User: How does an antibody grip a surface crowded with acidic side chains, with arginines among them and little hydrophobic area? The site spans helices and loops of a Sphingomonas DUF6883 domain-containing protein.

Target: MARLSGGRLISEAKVTDYLLNPAHAVGRSKAAFFERFGFSVDRPVELLEALLAHPEANAVVDVAESAYGIKSVVQCRLDTPDGRNPCVRSVWFLETGSRLQRLVTAYPFQGG

Starting Fv: VH: QVQLQQSGPELVRPGASVKMSCKASGYTSLFGGMHWVKQRPGQALEWIGMIIIYNGTATLNQKFRGKATLNVDKSSNTAYMQLSSLTSEDSAVYYCARPYGFNEYWGQGTTLTVSS VL: DIQMTQSPASLSASVGETVTITCRASENIGNLLTWYQQKQGKSPQLLVYNANKLAEGVPSRFSGSGSGTQFSLKINSLQPEDFGGYFCQHRKNSLYTFGGGTKLEVK

This is the structural model for those sequences.
């Protein structure tokens, strides 16, 4: 599979309000996962930068197209502060007419 | 331009309580945490705890449970620490510290002297 | 509780020398180790985070290494401004513990 192309954008709020927010109704299990691997809500930039780098080291494994853009899934190894580097999927959206991939979400993956 | 400004020195008697502050300026982000650190003269640094600014959740070093209480006022970008039941062992400089970006900013310290 | 054992407690060296300070964790902390510098009368300053990453503005003569339970801070070609206190700290499980510190003094 090809690598994710173009520039990448992650909002700080996506990281701090969702992916590292243990009180978020949808995201709290993701927050627990990332915290186990050394990310912490007191230092959100570490997860932001790790996710920005994730597509550079890993291939796209799924693509879905719509009228509004292209969704791409990148898998596997995420560099983590504790060095265990688990398999993660990051999901990116390229809006029609844009050259910037925007992070939608990220979650652990146990592949076969 | 990020700065943490701590409240002034305190002189208190044993058994009293004290509340000190750490005001952040140069940014307005509510994301991340504020840490508190104790250092007695000539001694090692000792982590007291941290508070997550977004939701006020505190994590304390077990040694400081019952001694320290952490709070944050998001609207004024100010963190607070209260120390209770003071003894001479509490005489120290207390720092606040904030990770921000890939850096870490420290206040100038608040000197607490507990004497009879 | 994870204990941090830092050595040596004090160290004398001359400008231009290379020194190494070590830190040992009582259990595996991965790379979750931070190094701080504290000059006398001043607040601590971040030197190295996640074992081996230099903080912004830190001169390249500083380097961190190690993982798991054993870590080192190396200072090549000491400068006059490098004398002072040095502390390691772990942050595993979002709990933070400092080592006992190393006082680096001019010989």
């Amino acid at each position: 599979m090809a690598r994710l192309s173009g520039g990448r954008l992650i909002s700080e709020a996506k990281v701090t309000d969702y992916l590292l927010n243990p009180a978020h109704a949808v995201g709290r299990s993701k927050a627990a996962f990332f915290e186990r691997f050394g990310f912490s809500v007191d230092r959100p930039v570490e997860l932001l930068e790790a996710l920005l780098a994730h597509p550079e080291a890993n291939a796209v494994v799924d693509v879905a197209e719509s009228a509004y853009g292209i969704k791409s899934v990148v898998q596997c190894r995420l560099d983590t502060p504790d060095g265990r580097n688990p398999c993660v999927r990051s999901v990116w959206f390229l809006e029609t007419g844009s050259r910037l991939q925007r992070l939608v979400t990220a979650y652990p993956f146990q592949g076969g | 331009q990020v700065q943490l400004q701590q409240s002034g020195p305190e002189l208190v008697r044993p058994g009293a309580s004290v509340k000190m502050s750490c005001k952040a300026s140069g940014y307005t982000s509510l994301f991340g945490g504020m840490h508190w650190v104790k250092q007695r003269p000539g001694q090692a640094l000792e982590w007291i705890g941290m508070i997550i600014i977004y939701n006020g959740t505190a994590t304390l070093n077990q040694k400081f449970r019952g001694k320290a209480t952490l709070n944050v006022d998001k609207s004024s970008n100010t963190a607070y620490m209260q120390l209770s039941s003071l003894t001479s062992e509490d005489s120290a400089v207390y720092y606040c510290a904030r990770p921000y970006g890939f850096n870490e900013y420290w206040g100038q310290g608040t000197t607490l002297t507990v004497s009879s | 509780d994870i204990q941090m054992t830092q050595s040596p407690a004090s160290l004398s060296a001359s400008v231009g020398e290379t020194v190494t300070i070590t830190c040992r964790a009582s259990e595996n902390i991965g790379n979750l180790l931070t190094w701080y510098q504290q000059k006398q009368g001043k607040s601590p300053q971040l030197l190295v985070y996640n074992a081996n990453k230099l903080a912004e503005g830190v001169p390249s003569r500083f380097s961190g290494s190690g993982s798991g339970t054993q870590f080192s801070l190396k200072i090549n070609s000491l400068q006059p401004e490098d004398f002072g206190g040095y502390f390691c700290q772990h942050r595993k499980n979002s709990l933070y513990t400092f080592g006992g510190g190393t006082k680096l003094e001019v010989k």

Advisor: Burying charged groups strips away their water, so they generally need polar partners in return. All structures and binding outcomes here are computed rather than measured. H: and L: mark the binder's heavy and light chains, target residues have no prefix, and numbering is sequential along each chain.

User: Suppose the first step swaps L:leucine 32 to glycine. Which way does binding move?

Advisor: Sharply downward, most likely. The leucine rests against Gly38, Pro81 and Asp82, and without it no reliable complex emerges. Glycine probably leaves a gap and loosens the loop.

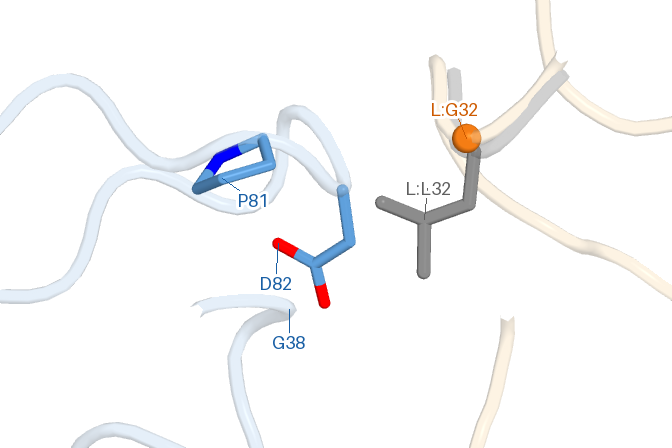
L:leucine 32 to glycine near Gly38, Pro81 and Asp82, with the old residue gray, the new orange and the target blue. Each close-up shows one of several predicted models, with close polar atoms joined by dashes; the text follows the consensus of the predictions, so the two can differ.

User: What do H:proline 99 to alanine, L:asparagine 50 to lysine and L:serine 94 to aspartate do to affinity?

Advisor: They lower predicted affinity greatly. H:Pro99 lies against Arg43, L:Asn50 hydrogen-bonds to Glu46 and touches Pro81, and L:Ser94 grazes Ser40. The variant cannot be placed reliably, and no single swap can be blamed.

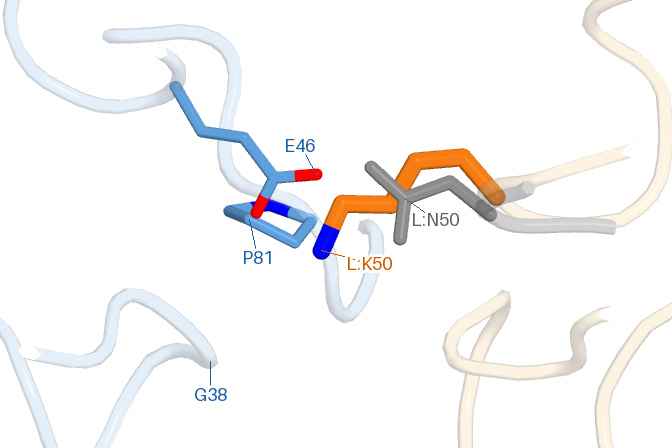
L:asparagine 50 to lysine near Gly38, Glu46 and Pro81.

User: Will H:glycine 33 to arginine let the binder engage more strongly?

Advisor: No, far less strongly, by prediction. The glycine skims Val41 and Asp42. Arginine might seem suited to an acidic neighbor, but it gives no convincing complex, perhaps for lack of room.

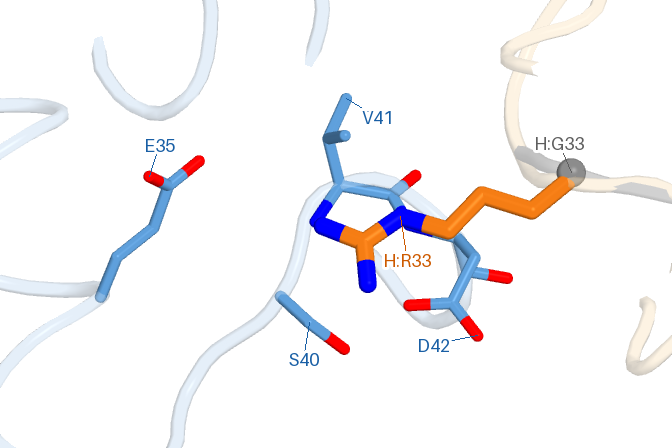
H:glycine 33 to arginine near Val41 and Asp42.

User: Good or bad for binding: L:tyrosine 49 to glutamate with L:arginine 91 to lysine?

Advisor: Very bad, as modelled. L:Arg91 forms a salt bridge with Glu46 and hydrogen-bonds to the Gly38 backbone, while the framework's L:Tyr49 brushes Glu46. The new arrangement is uncertain. Lysine may not span both partners, and glutamate may repel Glu46.

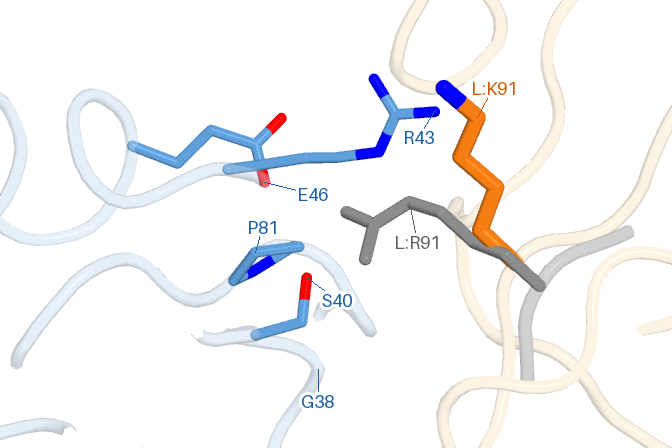
L:arginine 91 to lysine near Gly38, Arg43 and Glu46.

User: If the starting design takes H:histidine 35 to tyrosine, where does binding go?

Advisor: Far downward, the prediction says. The histidine hydrogen-bonds to Asp42. Tyrosine is plausibly too long to reproduce that bond, though there is no trustworthy structure to check.

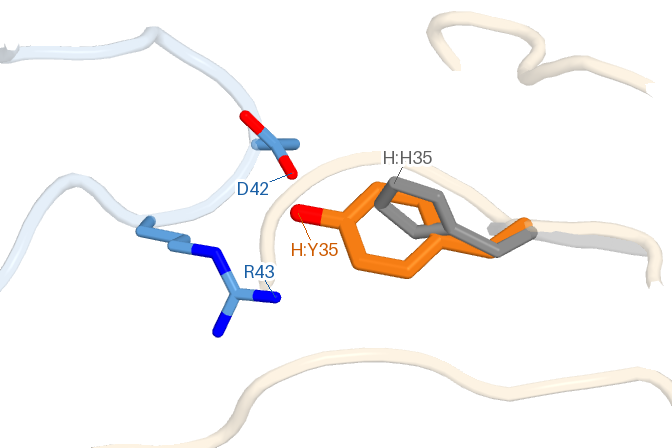
H:histidine 35 to tyrosine near Asp42 and Arg43.

User: How do H:phenylalanine 102 to isoleucine and L:tyrosine 96 to arginine affect affinity?

Advisor: Computed affinity falls steeply. H:Phe102 leans on Glu49, and L:Tyr96 gives Asp42 another hydrogen bond. Losing either ring could spoil the fit, but the new contacts are unresolved.

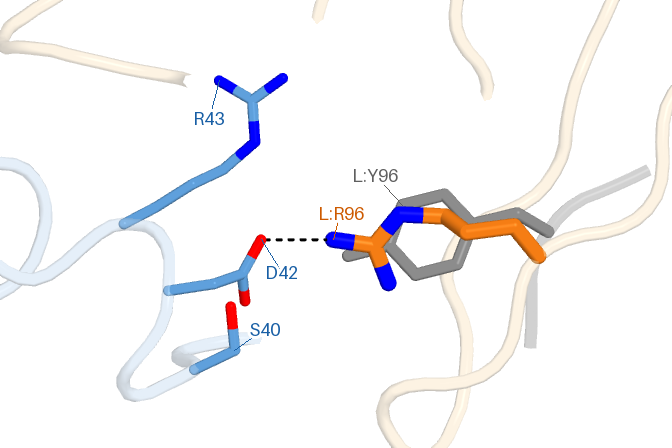
L:tyrosine 96 to arginine near Ser40, Asp42 and Arg43.

User: Will H:histidine 35 to phenylalanine with H:glutamate 104 to aspartate strengthen the grip?

Advisor: No, the expected grip is much weaker, with no dependable placement. Phenylalanine cannot make the histidine's hydrogen bond to Asp42. Aspartate keeps the charge but may be too short for the salt bridge that H:Glu104 makes with Arg43.

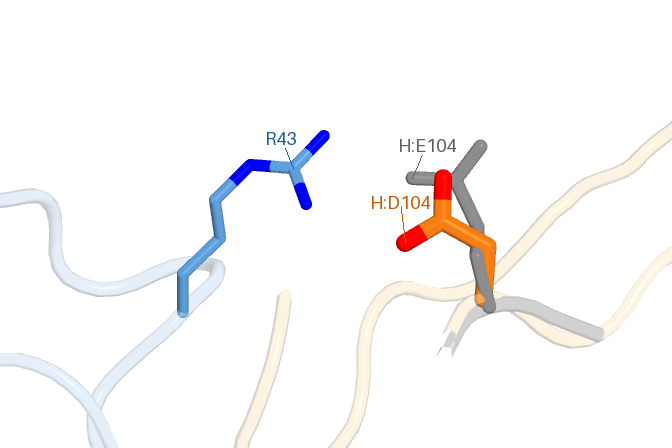
H:glutamate 104 to aspartate near Arg43.

User: Is H:tyrosine 54 to serine good or bad?

Advisor: Good for predicted binding, and this becomes the best design so far. The tyrosine only grazes Asp17 and Asn21, and serine only grazes Thr16, so these contacts hardly explain the gain. A smaller side chain may let nearby loops settle: H:Gly33 now makes a backbone-to-backbone hydrogen bond with Asp42.

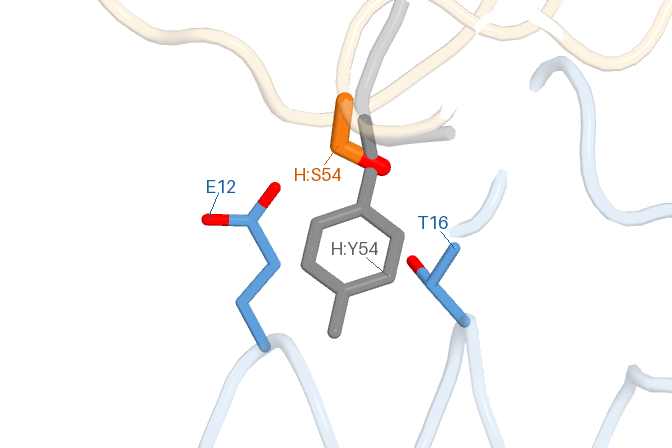
H:tyrosine 54 to serine near Glu12 and Thr16.

User: Keeping H:Ser54, imagine adding H:glycine 33 to tyrosine and L:arginine 91 to leucine. Which way does binding move?

Advisor: Steeply downward, in the prediction. The binder shifts away from these positions' old partners, Asp42, Gly38, Arg43 and Glu46. H:Tyr33 instead hydrogen-bonds to Thr96 and the backbones of Ser66 and Gly69, while L:Leu91 meets Thr96 and Gly97. The new contacts apparently cannot replace the old.

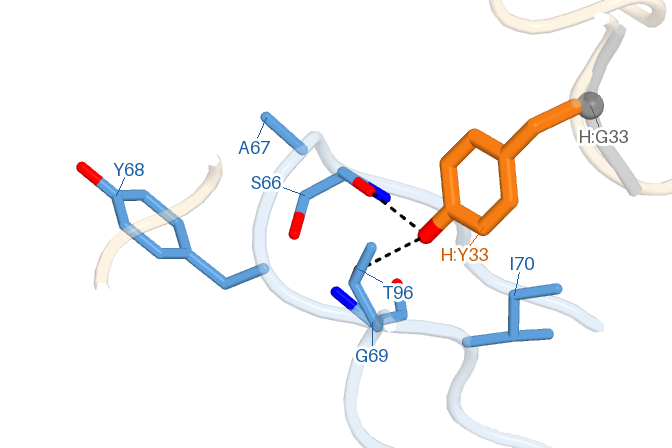
H:glycine 33 to tyrosine near Ser66, Gly69, Ile70 and Thr96.

User: What happens to affinity with H:glycine 32 to serine and H:phenylalanine 102 to tyrosine?

Advisor: It is predicted to drop heavily. H:Gly32 lightly touches Val41, Asp42 and Pro44, and H:Phe102 meets Glu49. Each swap adds a hydroxyl that needs space and a partner, a possible cost that the uncertain structure cannot confirm.

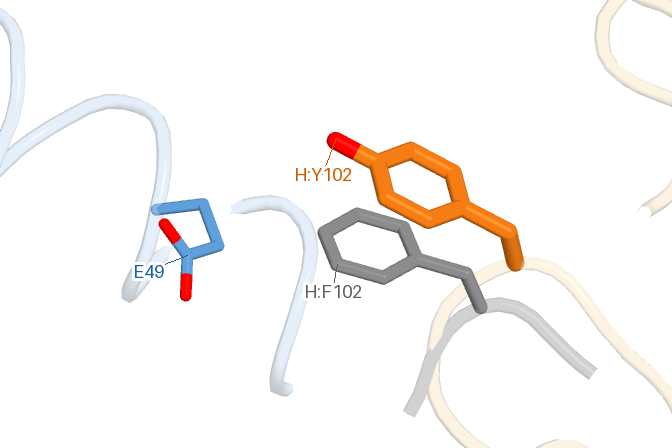
H:phenylalanine 102 to tyrosine near Glu49.

User: Will H:glycine 33 to asparagine plus L:leucine 32 to arginine make it hold more tightly?

Advisor: No, modelled binding is far weaker, with no clear docking. Asparagine may disturb the glycine's backbone bond to Asp42, and arginine puts a long, charged group where leucine fits against Gly38 and Pro81.

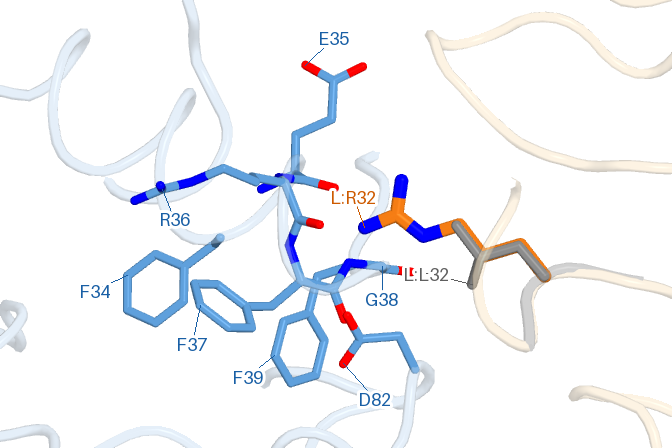
L:leucine 32 to arginine near Glu35, Gly38 and Asp82.

User: Good or bad: H:phenylalanine 31 to tyrosine with H:phenylalanine 102 to methionine?

Advisor: Very bad, by computation. H:Phe31 nestles among Glu12, Val15 and Pro44, where a hydroxyl may not fit, and flexible methionine may cover Glu49 less well than a flat ring. No credible complex is available to settle it.

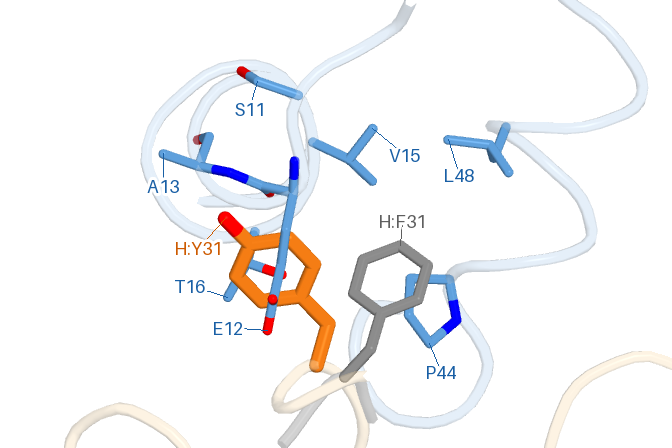
H:phenylalanine 31 to tyrosine near Glu12, Val15 and Pro44.

User: Suppose a step combines L:glycine 30 to tyrosine, L:asparagine 31 to lysine and L:asparagine 93 to glycine. Where does binding head?

Advisor: Upward, by prediction, and all three carry forward. L:Gly30 has no steady contact, whereas L:Tyr30 lies against Asp82 and Arg84. L:Lys31 keeps the asparagine's packing against Asp82 and adds a backbone-to-backbone hydrogen bond to it. Neither residue at L:93 touches the target consistently. L:Arg91 loses its bonds to Gly38 and Glu46, so better coverage of the Asp82 loop may outweigh that loss, although no swap is isolated.

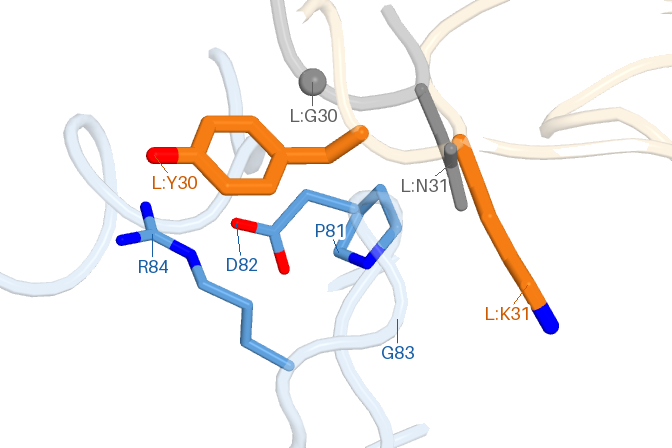
L:asparagine 31 to lysine and L:glycine 30 to tyrosine near Asp82 and Arg84.

User: What do H:glycine 33 to leucine and L:tyrosine 30 to lysine do to that design's affinity?

Advisor: They lower it severely in the model, leaving the binder's position unclear. Leucine may crowd the backbone bond to Asp42. Lysine removes the ring covering Asp82 and Arg84 and could repel that arginine.

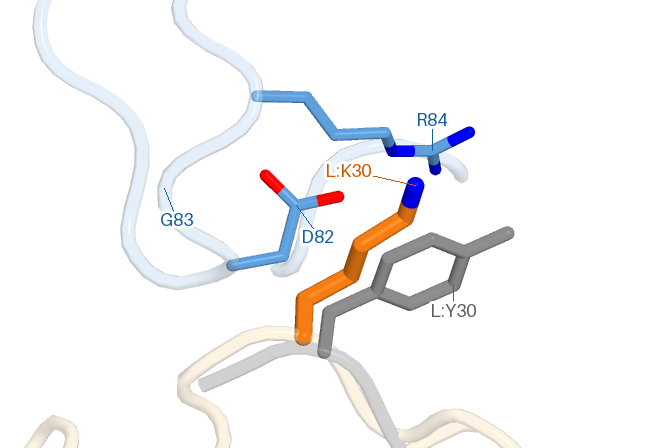
L:tyrosine 30 to lysine near Asp82, Gly83 and Arg84.

User: Will H:isoleucine 52 to aspartate, L:leucine 32 to valine and L:arginine 91 to alanine strengthen engagement?

Advisor: No, it is expected to be far weaker. Beforehand, H:Ile52 contacts Val41 and Asp42, L:Leu32 contacts Gly38, Pro81 and Asp82, and L:Arg91 lies against Arg43. No firm structure follows, but an acid beside Asp42 or a cavity left by alanine could be costly.

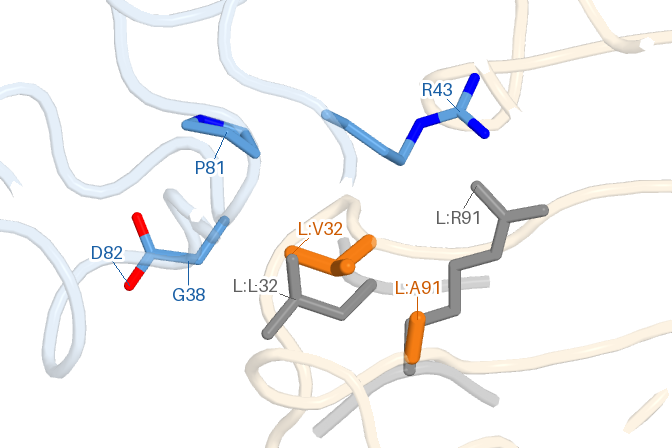
L:leucine 32 to valine and L:arginine 91 to alanine near Gly38, Arg43, Pro81 and Asp82.

User: Good or bad for binding: H:tyrosine 100 to glutamate with L:leucine 32 to valine?

Advisor: Good, as predicted, and both are kept. Neither residue at H:100 has a steady target contact, and valine retains only Asp82 of the leucine's partners. Elsewhere, L:Arg91 regains its bonds to Gly38 and Glu46 but stops packing against Arg43, L:Tyr96 settles against Asp42, and L:Asn50 loses its hydrogen bond to Glu46. This rearrangement may explain the gain, and either swap could drive it.

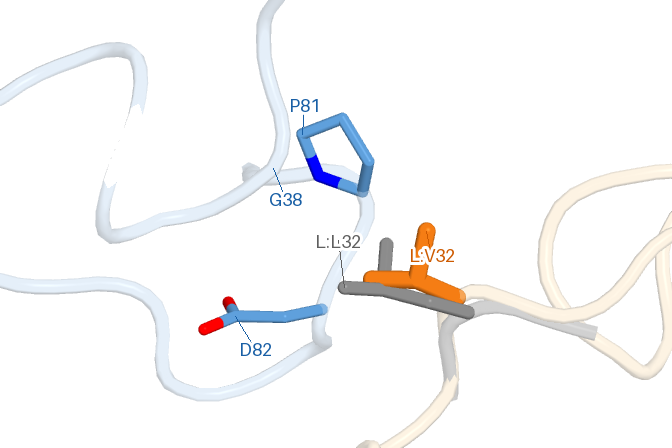
L:leucine 32 to valine near Gly38, Pro81 and Asp82.

User: Which design is best overall?

Advisor: This one, predicted to bind far better than the start. It carries H:Ser54, H:Glu100, L:Tyr30, L:Lys31, L:Val32 and L:Gly93.

Final Fv: VH: QVQLQQSGPELVRPGASVKMSCKASGYTSLFGGMHWVKQRPGQALEWIGMIIISNGTATLNQKFRGKATLNVDKSSNTAYMQLSSLTSEDSAVYYCARPEGFNEYWGQGTTLTVSS VL: DIQMTQSPASLSASVGETVTITCRASENIYKVLTWYQQKQGKSPQLLVYNANKLAEGVPSRFSGSGSGTQFSLKINSLQPEDFGGYFCQHRKGSLYTFGGGTKLEVK

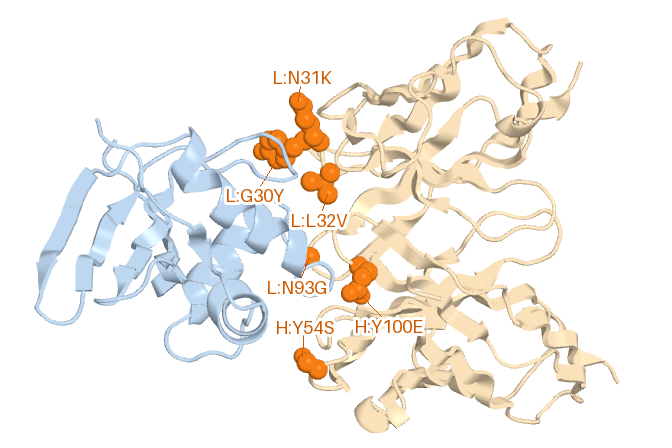
The final complex, with the target pale blue, the binder pale orange and side chains that differ from the start as orange spheres.

User: So what does this target want from a binder?

Advisor: The predictions favor well-placed polar partners around Asp42 and Arg43. H:His35, L:Tyr96 and the H:Gly33 backbone hydrogen-bond to Asp42, while H:Glu104 pairs with Arg43 and L:Arg91 with Glu46. H:Met50, H:Ile52 and H:Pro99 supply nonpolar packing around this center.

Farther out, they favor aromatic rings: H:Phe31 against Glu12, Ala13 and Thr16, H:Phe102 against Val45, Glu46 and Glu49, and L:Tyr30 against Asp82 and Arg84, with a hydrogen bond to the latter. Small serine suits H:54, and a branched hydrophobic residue suits L:32.

Single swaps argue against arginine at H:33, tyrosine at H:35 and glycine at L:32. Combined swaps suggest, less directly, avoiding other replacements of H:Gly33, H:Phe102 and L:Arg91. Despite the site's acidity, adding positive charge is no dependable route to better predicted binding.